The target is a YdhG-like domain-containing protein.

Target sequence: MPLRPAEGAPEKLIPVFQELKKLLVPFAAGLKVTDEPRHYALTGPSTPASRGKEVWFGGAVVAKRYVSFHLMPVYAFPDLLRNVSPALKQRMQGKSCFNFTRIDPELISELKRLVKSGYARFKKEGLISS

Starting nanobody, numbered sequentially rather than by an antibody scheme: QVQLVESGGGLVQAGGSLRLSCAASGFTLIPFEEAWYRQAPGKEREWVAAIFILSGETKYADSVKGRFTISRDNAKNTVYLQMNSLKPEDTAVYYCYVFGRGHYWGQGTQVTVSA

Modelled complex:
């Protein structure tokens, strides 16, 4: 099933979504952008390293009771999580999704650094060009 | 549209071998994980093996290590499960699974191992 925003999600999640979206916007140049009221996503174009297929970099999606932040570099390269704080790890669901019901400035700053590291890693591996 | 089609199941005697195939189509994004799961009658679906396309790493459940091998043919966009030294307890419906931007499952293929 493709990832989609939930019906009936509380409006209080919209500010959370907007703050998490801000973490991705700086990396949008050269990527395909999904920019919708409850769904933001960045997808890299095909490269030789991605075997001619597009690569999902990450996104934010308004779910029913939280906003899900997806960062695919940590799925592909789990070493990026080595120094992630216990507090941020507690927000993880699965291998690459971080769930938020509210903004915690320290966790957002940490996540911002992780996004930068993830982007740098995808560039190093040839999954994102330029 | 995304499709996953399993094939290669059947009836085999204990000690025998089968190779399952999962042909994927309709994906525009490279998957992050491809896997096989199985479900025996009256039991929960259980993970069997996974291959991670970007790293090339493979992982196996303890019950199948040394007997099963997961692999992929990039040109055919097909994932394989080579099952050797089959046992009656390997009898199950085997499901192909793919994780990309979403979770995708095949319809399953029956494997029956007779004593």
């Amino acid at each position: 099933m493709p990832l989609r925003p939930a019906e009936g999600a509380p409006e209080k999640l919209i500010p959370v979504f907007q703050e998490l979206k801000k973490l991705l916007v700086p990396f949008a140049a050269g990527l395909k952008v999904t920019d919708e009221p409850r769904h933001y996503a960045l997808t890299g174009p095909s490269t030789p390293a991605s075997r001619g297929k597009e690569v999902w970099f990450g996104g934010a999606v308004v779910a029913k009771r939280y906003v899900s932040f997806h960062l695919m570099p940590v799925y592909a390269f789990p070493d990026l999580l080595r120094n992630v704080s216990p507090a941020l790890k507690q927000r993880m669901q699965g291998k690459s999704c971080f769930n938020f019901t509210r903004i915690d400035p320290e966790l957002i700053s940490e996540l911002k650094r992780l996004v930068k590291s993830g982007y740098a890693r995808f560039k190093k591996e040839g999954l994102i060009s330029s | 549209q995304v499709q996953l089609v399993e094939s290669g199941g059947g009836l085999v005697q204990a000690g025998g071998s089968l190779r399952l195939s999962c042909a994927a189509s309709g994906f525009t994004l490279i998957p992050f994980e491809e896997a096989w799961y199985r479900q025996a009658p009256g039991k929960e679906r259980e993970w069997v093996a996974a291959i991670f396309i970007l790293s090339g790493e493979t992982k196996y459940a303890d019950s199948v290590k040394g007997r099963f091998t997961i692999s992929r043919d990039n040109a055919k966009n097909t994932v394989y499960l080579q099952m050797n030294s089959l046992k009656p307890e390997d009898t199950a419906v085997y499901y192909c699974y793919v994780f990309g931007r979403g979770h995708y499952w095949g319809q399953g293929t029956q494997v029956t191992v007779s004593a």

Every structure, gain, loss and neutral effect described here is a computational estimate, not a measurement.

## Phe32Val and Leu54Gln

The first variant combines Phe32Val in the binder's CDR1 with Leu54Gln in CDR2, and predicted binding is far weaker than for the starting design. Originally, Phe32 nestles among the target's Trp56, Met72, Tyr75 and Ala76, while Leu54 rests against target Ala76 and Leu127.

The variant cannot be placed reliably on the target. Shrinking one hydrophobic side chain and making another polar plausibly removes important packing, though their effects cannot be separated. The starting design remains the reference, meaning the best design so far.

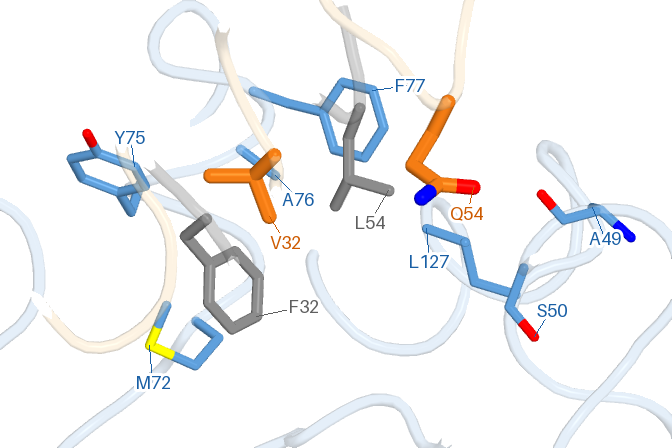
Phe32Val and Leu54Gln near target Met72, Tyr75, Ala76 and Leu127, with old side chains in gray, new ones in orange and target residues in blue. Throughout, dashed lines are the polar contacts of just the one model drawn; a bond that most other predictions lack is treated as absent in the text.

## Phe99Ile and Arg101Met

Two CDR3 mutations, Phe99Ile and Arg101Met, together give a large predicted loss. In the reference, Phe99 lies against target Met72 and Tyr75, and Arg101 hydrogen-bonds to target His39 while leaning on Trp56.

No dependable complex emerges here either. The pair gives up both an aromatic ring and a charged hydrogen-bond donor, and either could matter. Neither mutation is kept.

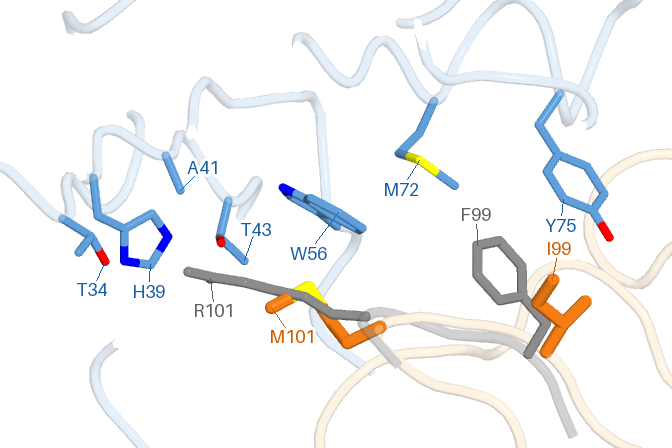
Phe99Ile and Arg101Met beside target His39, Trp56, Met72 and Tyr75.

## Glu33Ile

Glu33Ile, in CDR1, is predicted to be deleterious. The glutamate sits against target Tyr75, hydrogen-bonds to it and forms a salt bridge with target Lys95. Isoleucine still touches the tyrosine but can make neither polar interaction.

A new contact between binder Phe99 and target Ser96 does not make up the difference. This spot appears to reward polar complementarity over packing alone, and Glu33 stays.

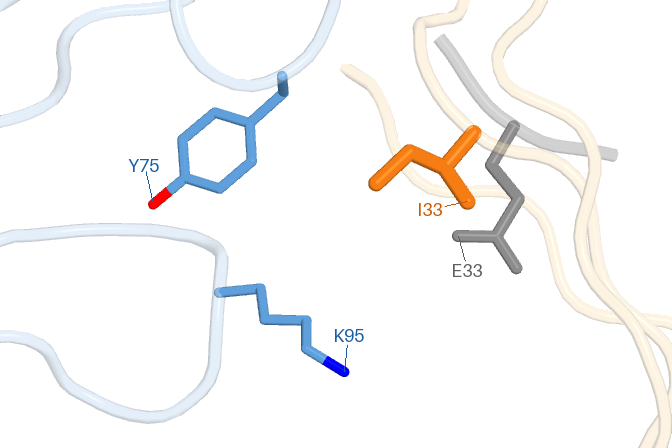
Glu33Ile with target Tyr75 and Lys95.

## Arg101Val

The CDR3 mutation Arg101Val is predicted to be neutral. Valine loses the hydrogen bond to target His39, keeps the contact with Trp56 and picks up Pro2. Elsewhere, binder Leu29 gains a contact with target Val55.

Either the hydrogen bond contributes little or the new nonpolar contacts offset its loss. With no clear advantage for valine, the reference keeps arginine.

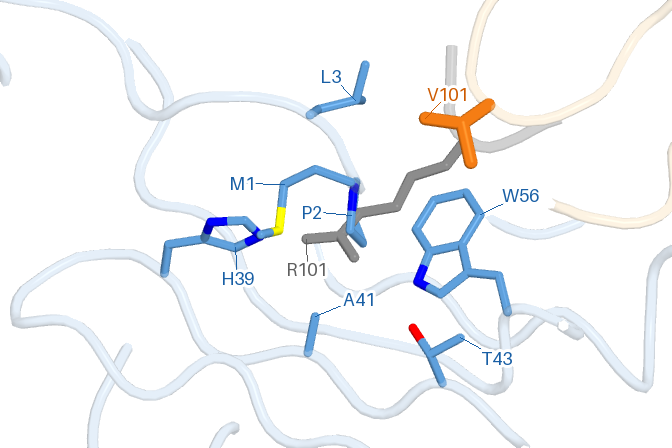
Arg101Val among target Pro2, His39 and Trp56.

## Phe32Leu and Phe99Ala

Pairing Phe32Leu in CDR1 with Phe99Ala in CDR3 leaves predicted binding about the same. Leu32 holds on to target Met72 and Tyr75 but no longer reaches Trp56 or Ala76. Ala99 retains only Tyr75, and binder Arg101 adds a contact with target Leu3.

The contacts do not readily explain why removing both rings costs so little. Leucine may preserve enough hydrophobic bulk at position 32, but it is not tested alone. The reference is unchanged.

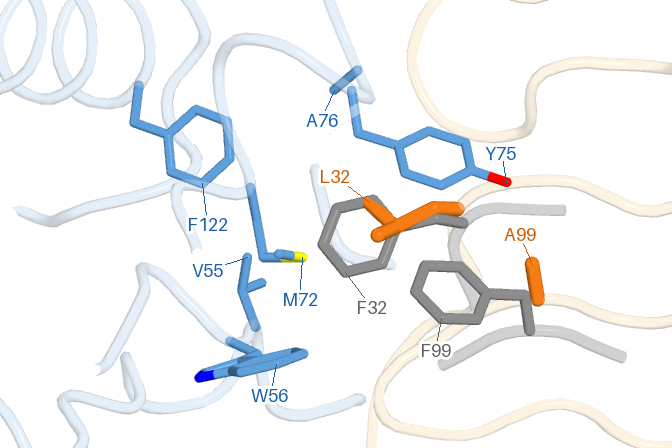
Phe32Leu and Phe99Ala facing target Trp56, Met72, Tyr75 and Ala76.

## Phe99Ile

On its own, Phe99Ile is computed to be unfavorable. Isoleucine stays against target Tyr75 but loses Met72, and the hydrogen bond from binder Arg101 to target His39 disappears.

Each of those contacts is also missing from one of the neutral variants, so neither loss is a sufficient explanation. Perhaps isoleucine, which branches close to the backbone, fits this part of CDR3 poorly. The predicted loss is smaller than with Arg101Met alongside, suggesting that methionine adds to the damage in that pair. Phe99 is retained.

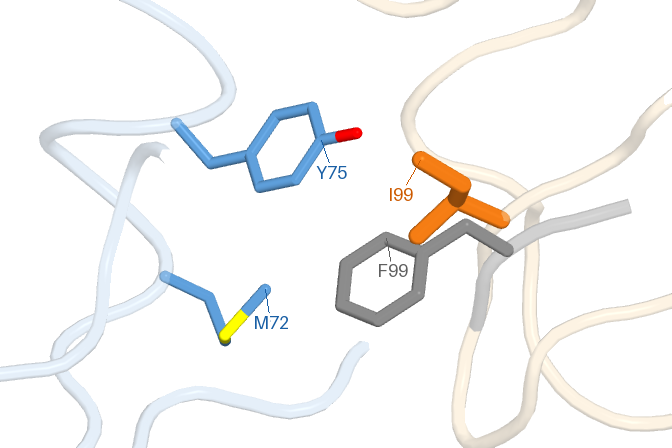
Phe99Ile next to target Met72 and Tyr75.

## Thr28Gly and Leu29Asn

The adjacent CDR1 mutations Thr28Gly and Leu29Asn produce a predicted loss. Locally, little changes: position 28 keeps its backbone hydrogen bond with target Glu54, and Asn29 touches Glu54 as leucine does. Farther away, binder Phe32 gains target Val55, while Arg101 loses its bond to target His39.

These contacts leave the cause unclear. Glycine could loosen the loop, or asparagine could be too polar for its surroundings. Both mutations are set aside.

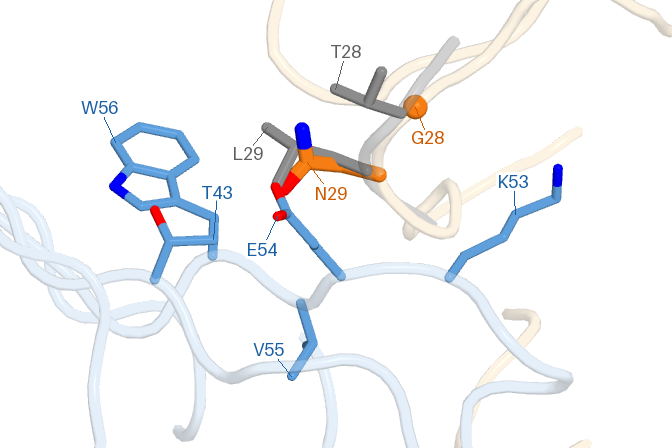
Thr28Gly and Leu29Asn along target Lys53, Glu54, Val55 and Trp56.

## Ile53Thr and Tyr104Ala

Ile53Thr in CDR2 and Tyr104Ala in CDR3 are together predicted to be beneficial. Both original residues are peripheral, with Ile53 just grazing target Arg51 and Tyr104 just grazing target Met1. Thr53 now makes a backbone hydrogen bond to Arg51, Ala104 has no lasting contact with the target, and binder Phe99 reaches Met1.

The new hydrogen bond may help, as may the room left by the tyrosine, but neither mutation can be credited separately. This variant becomes the reference.

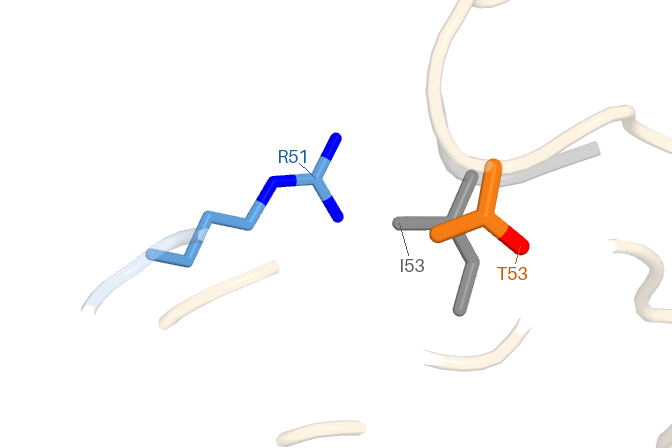
Ile53Thr beside target Arg51.

## Phe99Gln

With Phe99Gln in CDR3, predicted binding is weaker than for the new reference. The phenyl ring contacts target Met1, Met72 and Tyr75, whereas glutamine keeps only Tyr75. Binder Ser55 also comes into contact with target Phe77.

A polar amide is probably a poor partner for methionine and aromatic side chains. Size alone seems an unlikely explanation, since alanine is tolerated here alongside Phe32Leu. The mutation is dropped.

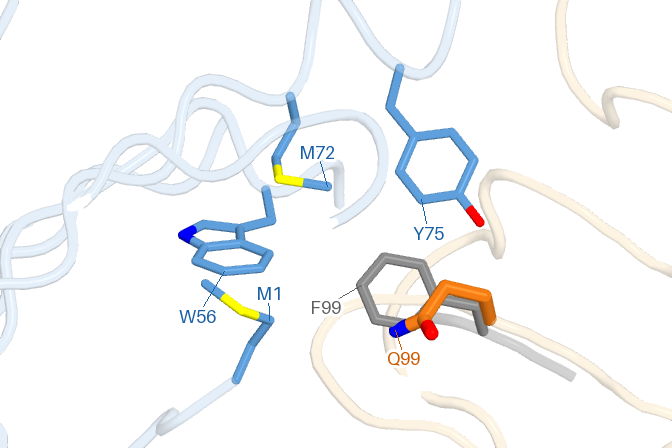
Phe99Gln with target Met1, Trp56, Met72 and Tyr75.

## Leu29Phe and Gly100Ala

Combining Leu29Phe in CDR1 with Gly100Ala in CDR3 yields a predicted gain. Leu29 lies against target Glu54 and Val55, while the larger ring spans Thr43, Glu54 and Trp56. Position 100 only brushes Trp56 as either residue, but neighboring binder Phe99 now meets that tryptophan.

Better aromatic packing around Trp56 is a plausible reason, and alanine may also steady CDR3. The gain comes even though binder Thr53 loses its hydrogen bond to target Arg51, so that bond seems dispensable. Both mutations join the reference.

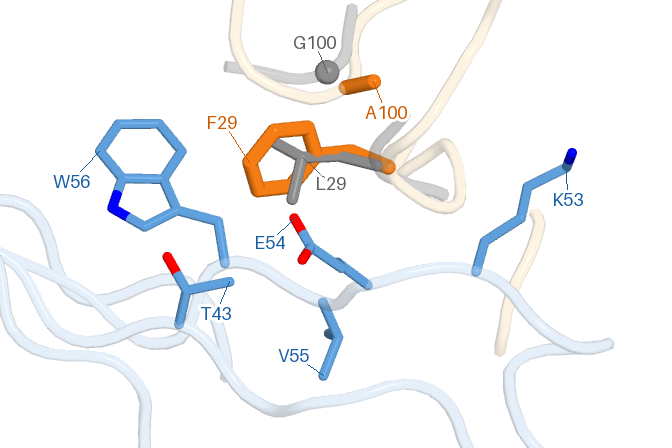
Leu29Phe and Gly100Ala around target Thr43, Glu54, Val55 and Trp56.

## Phe52Met

In CDR2, Phe52Met makes essentially no difference to predicted binding. Phenylalanine touches target Tyr75 and Lys95, and methionine retains just Tyr75. Binder Phe99 also slips away from target Trp56.

A flexible hydrophobic side chain apparently covers the tyrosine well enough to stand in for the ring. The reference keeps Phe52.

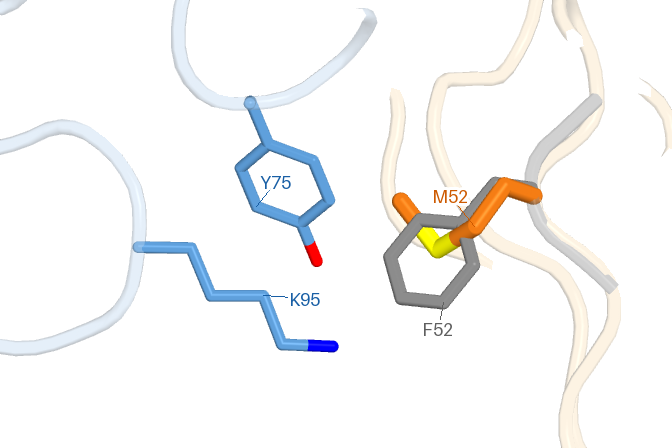
Phe52Met near target Tyr75 and Lys95.

## Leu54Arg

The single CDR2 mutation Leu54Arg is computed to be strongly unfavorable. Leucine fits against target Ala76 and Leu127, nonpolar side chains with little to offer a long, charged arginine. The variant has no trustworthy bound structure, so its contacts are unknown.

Leu54Gln is also part of a large predicted loss, and here the position is isolated. It most likely needs a hydrophobic residue, and leucine stays.

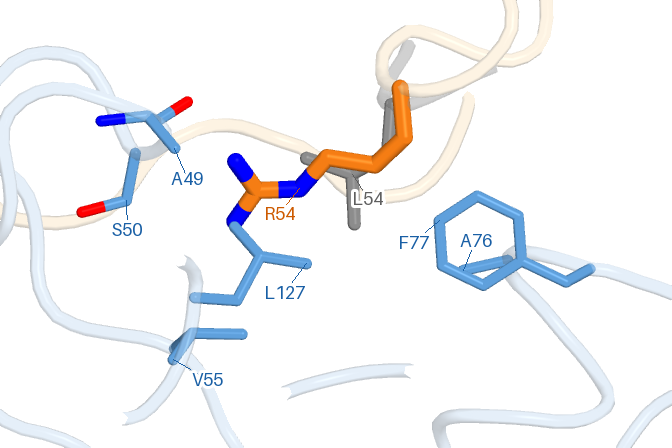
Leu54Arg, overlaid on the earlier design's pose, near target Ala76, Phe77 and Leu127.

## Phe52His and Arg101Tyr

A variant carrying Phe52His in CDR2 and Arg101Tyr in CDR3 shows a predicted loss. His52 gives up target Lys95 but sits against Tyr75 and Ala76 and hydrogen-bonds to their backbone. Tyr101 keeps arginine's contact with target Trp56, adds Pro2 and Thr43, and hydrogen-bonds to His39.

The cost may lie elsewhere. Binder Phe29 and Phe32 both lose target Trp56, although Phe32 gains Phe122. Binder Phe99 loses target Met1, and binder Lys59 approaches the similarly charged target Lys95. Richer contacts at the mutated sites can evidently accompany a poorer overall prediction, and the pair is not adopted.

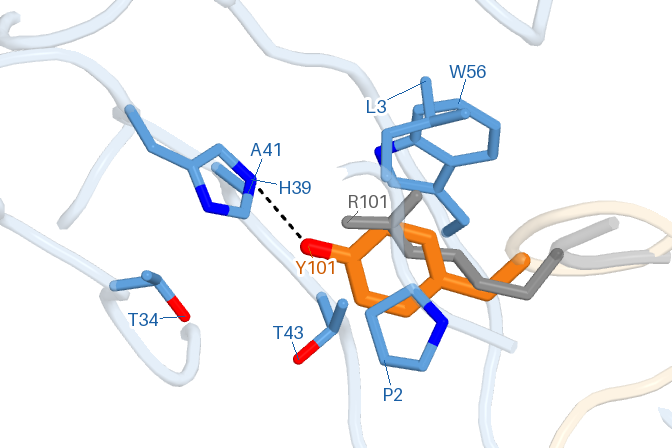
Arg101Tyr among target Pro2, His39, Thr43 and Trp56.

## Ile30Leu and Ser55Thr

Ile30Leu in CDR1 plus Ser55Thr in CDR2 is computed to be neutral. Leu30 preserves the contacts with target Ser50 and Val55 and the backbone hydrogen bond with Glu54. Thr55 touches target Phe77, just as serine does.

Nearby, binder Phe32 trades target Trp56 for Phe122, and binder Leu54 trades target Ala76 for Phe77. Similar side chains seem to do similar jobs here, and the reference stands.

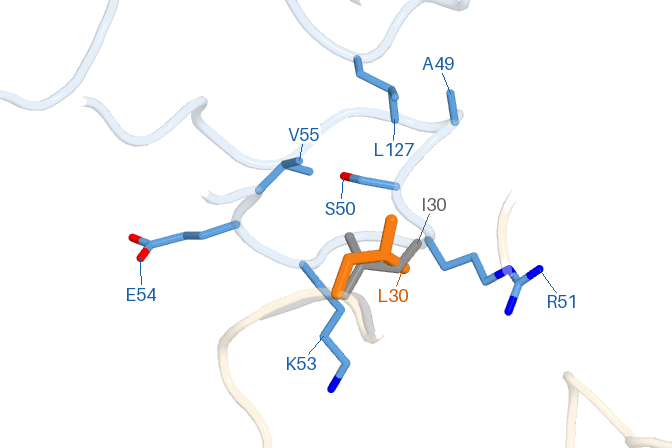
Ile30Leu beside target Ser50, Glu54 and Val55.

## Ser55Arg

Ser55Arg, in CDR2, makes predicted binding stronger. Serine contacts only target Phe77, while arginine stretches along Phe77 and Pro78 and hydrogen-bonds to the backbone of Tyr75 and Ala76.

Its long chain offers packing surface, and its guanidinium tip is well suited to backbone carbonyls. That reach probably explains the gain, as the short threonine in the preceding variant makes no such bonds. The mutation is carried forward.

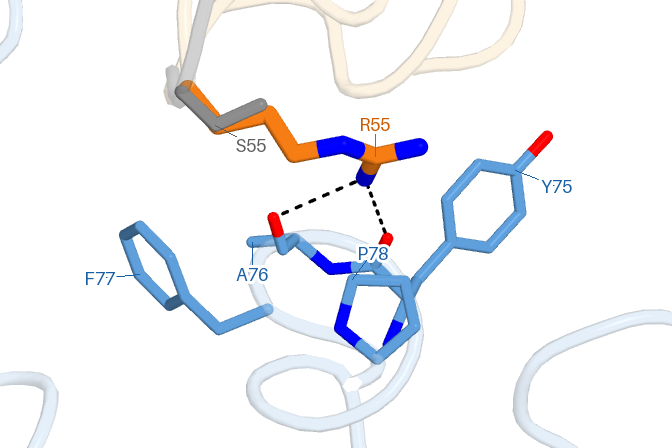
Ser55Arg with target Tyr75, Ala76, Phe77 and Pro78.

## The resulting design

The best design overall carries Leu29Phe, Ile53Thr, Ser55Arg, Gly100Ala and Tyr104Ala. It shows a large predicted gain over the starting nanobody, and its interface is modelled with confidence.

Final sequence: QVQLVESGGGLVQAGGSLRLSCAASGFTFIPFEEAWYRQAPGKEREWVAAIFTLRGETKYADSVKGRFTISRDNAKNTVYLQMNSLKPEDTAVYYCYVFARGHAWGQGTQVTVSA

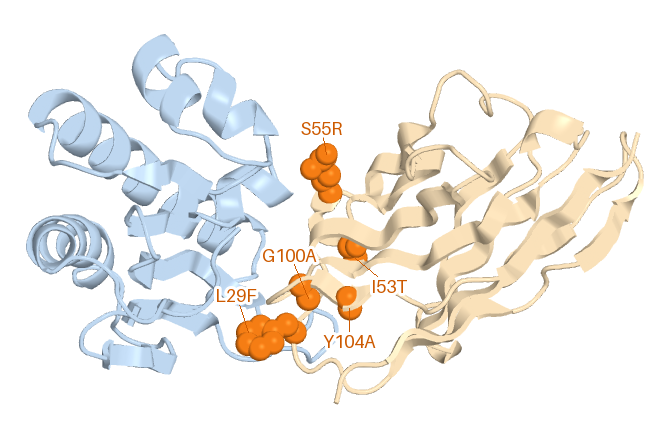
The whole final complex, with the target in pale blue, the binder in pale orange and side chains that differ from the start as orange spheres.

## What this target wants from a binder

The predictions favor hydrophobic coverage of the target's Trp56, Met72 and Tyr75, shared among binder Phe29, Phe32, Phe52 and Phe99. Not every ring is essential, since Phe52Met and the Phe32Leu and Phe99Ala pair are tolerated. Alongside this patch, binder positions 28 and 30 hydrogen-bond to target Glu54 backbone to backbone, and position 54 favors a nonpolar leucine against target Ala76 and Leu127.

Charged binder residues are favored where they have specific partners: glutamate at 33 for target Tyr75 and Lys95, and arginine at 55 for the backbone of target Tyr75 and Ala76. Arginine at 101 looks less critical, as valine does about as well.

The predictions argue against isoleucine at 33, isoleucine or glutamine at 99, and glycine at 28 combined with asparagine at 29. Above all, placement matters: arginine brings a predicted gain at binder position 55 and a large predicted loss one residue away, at 54.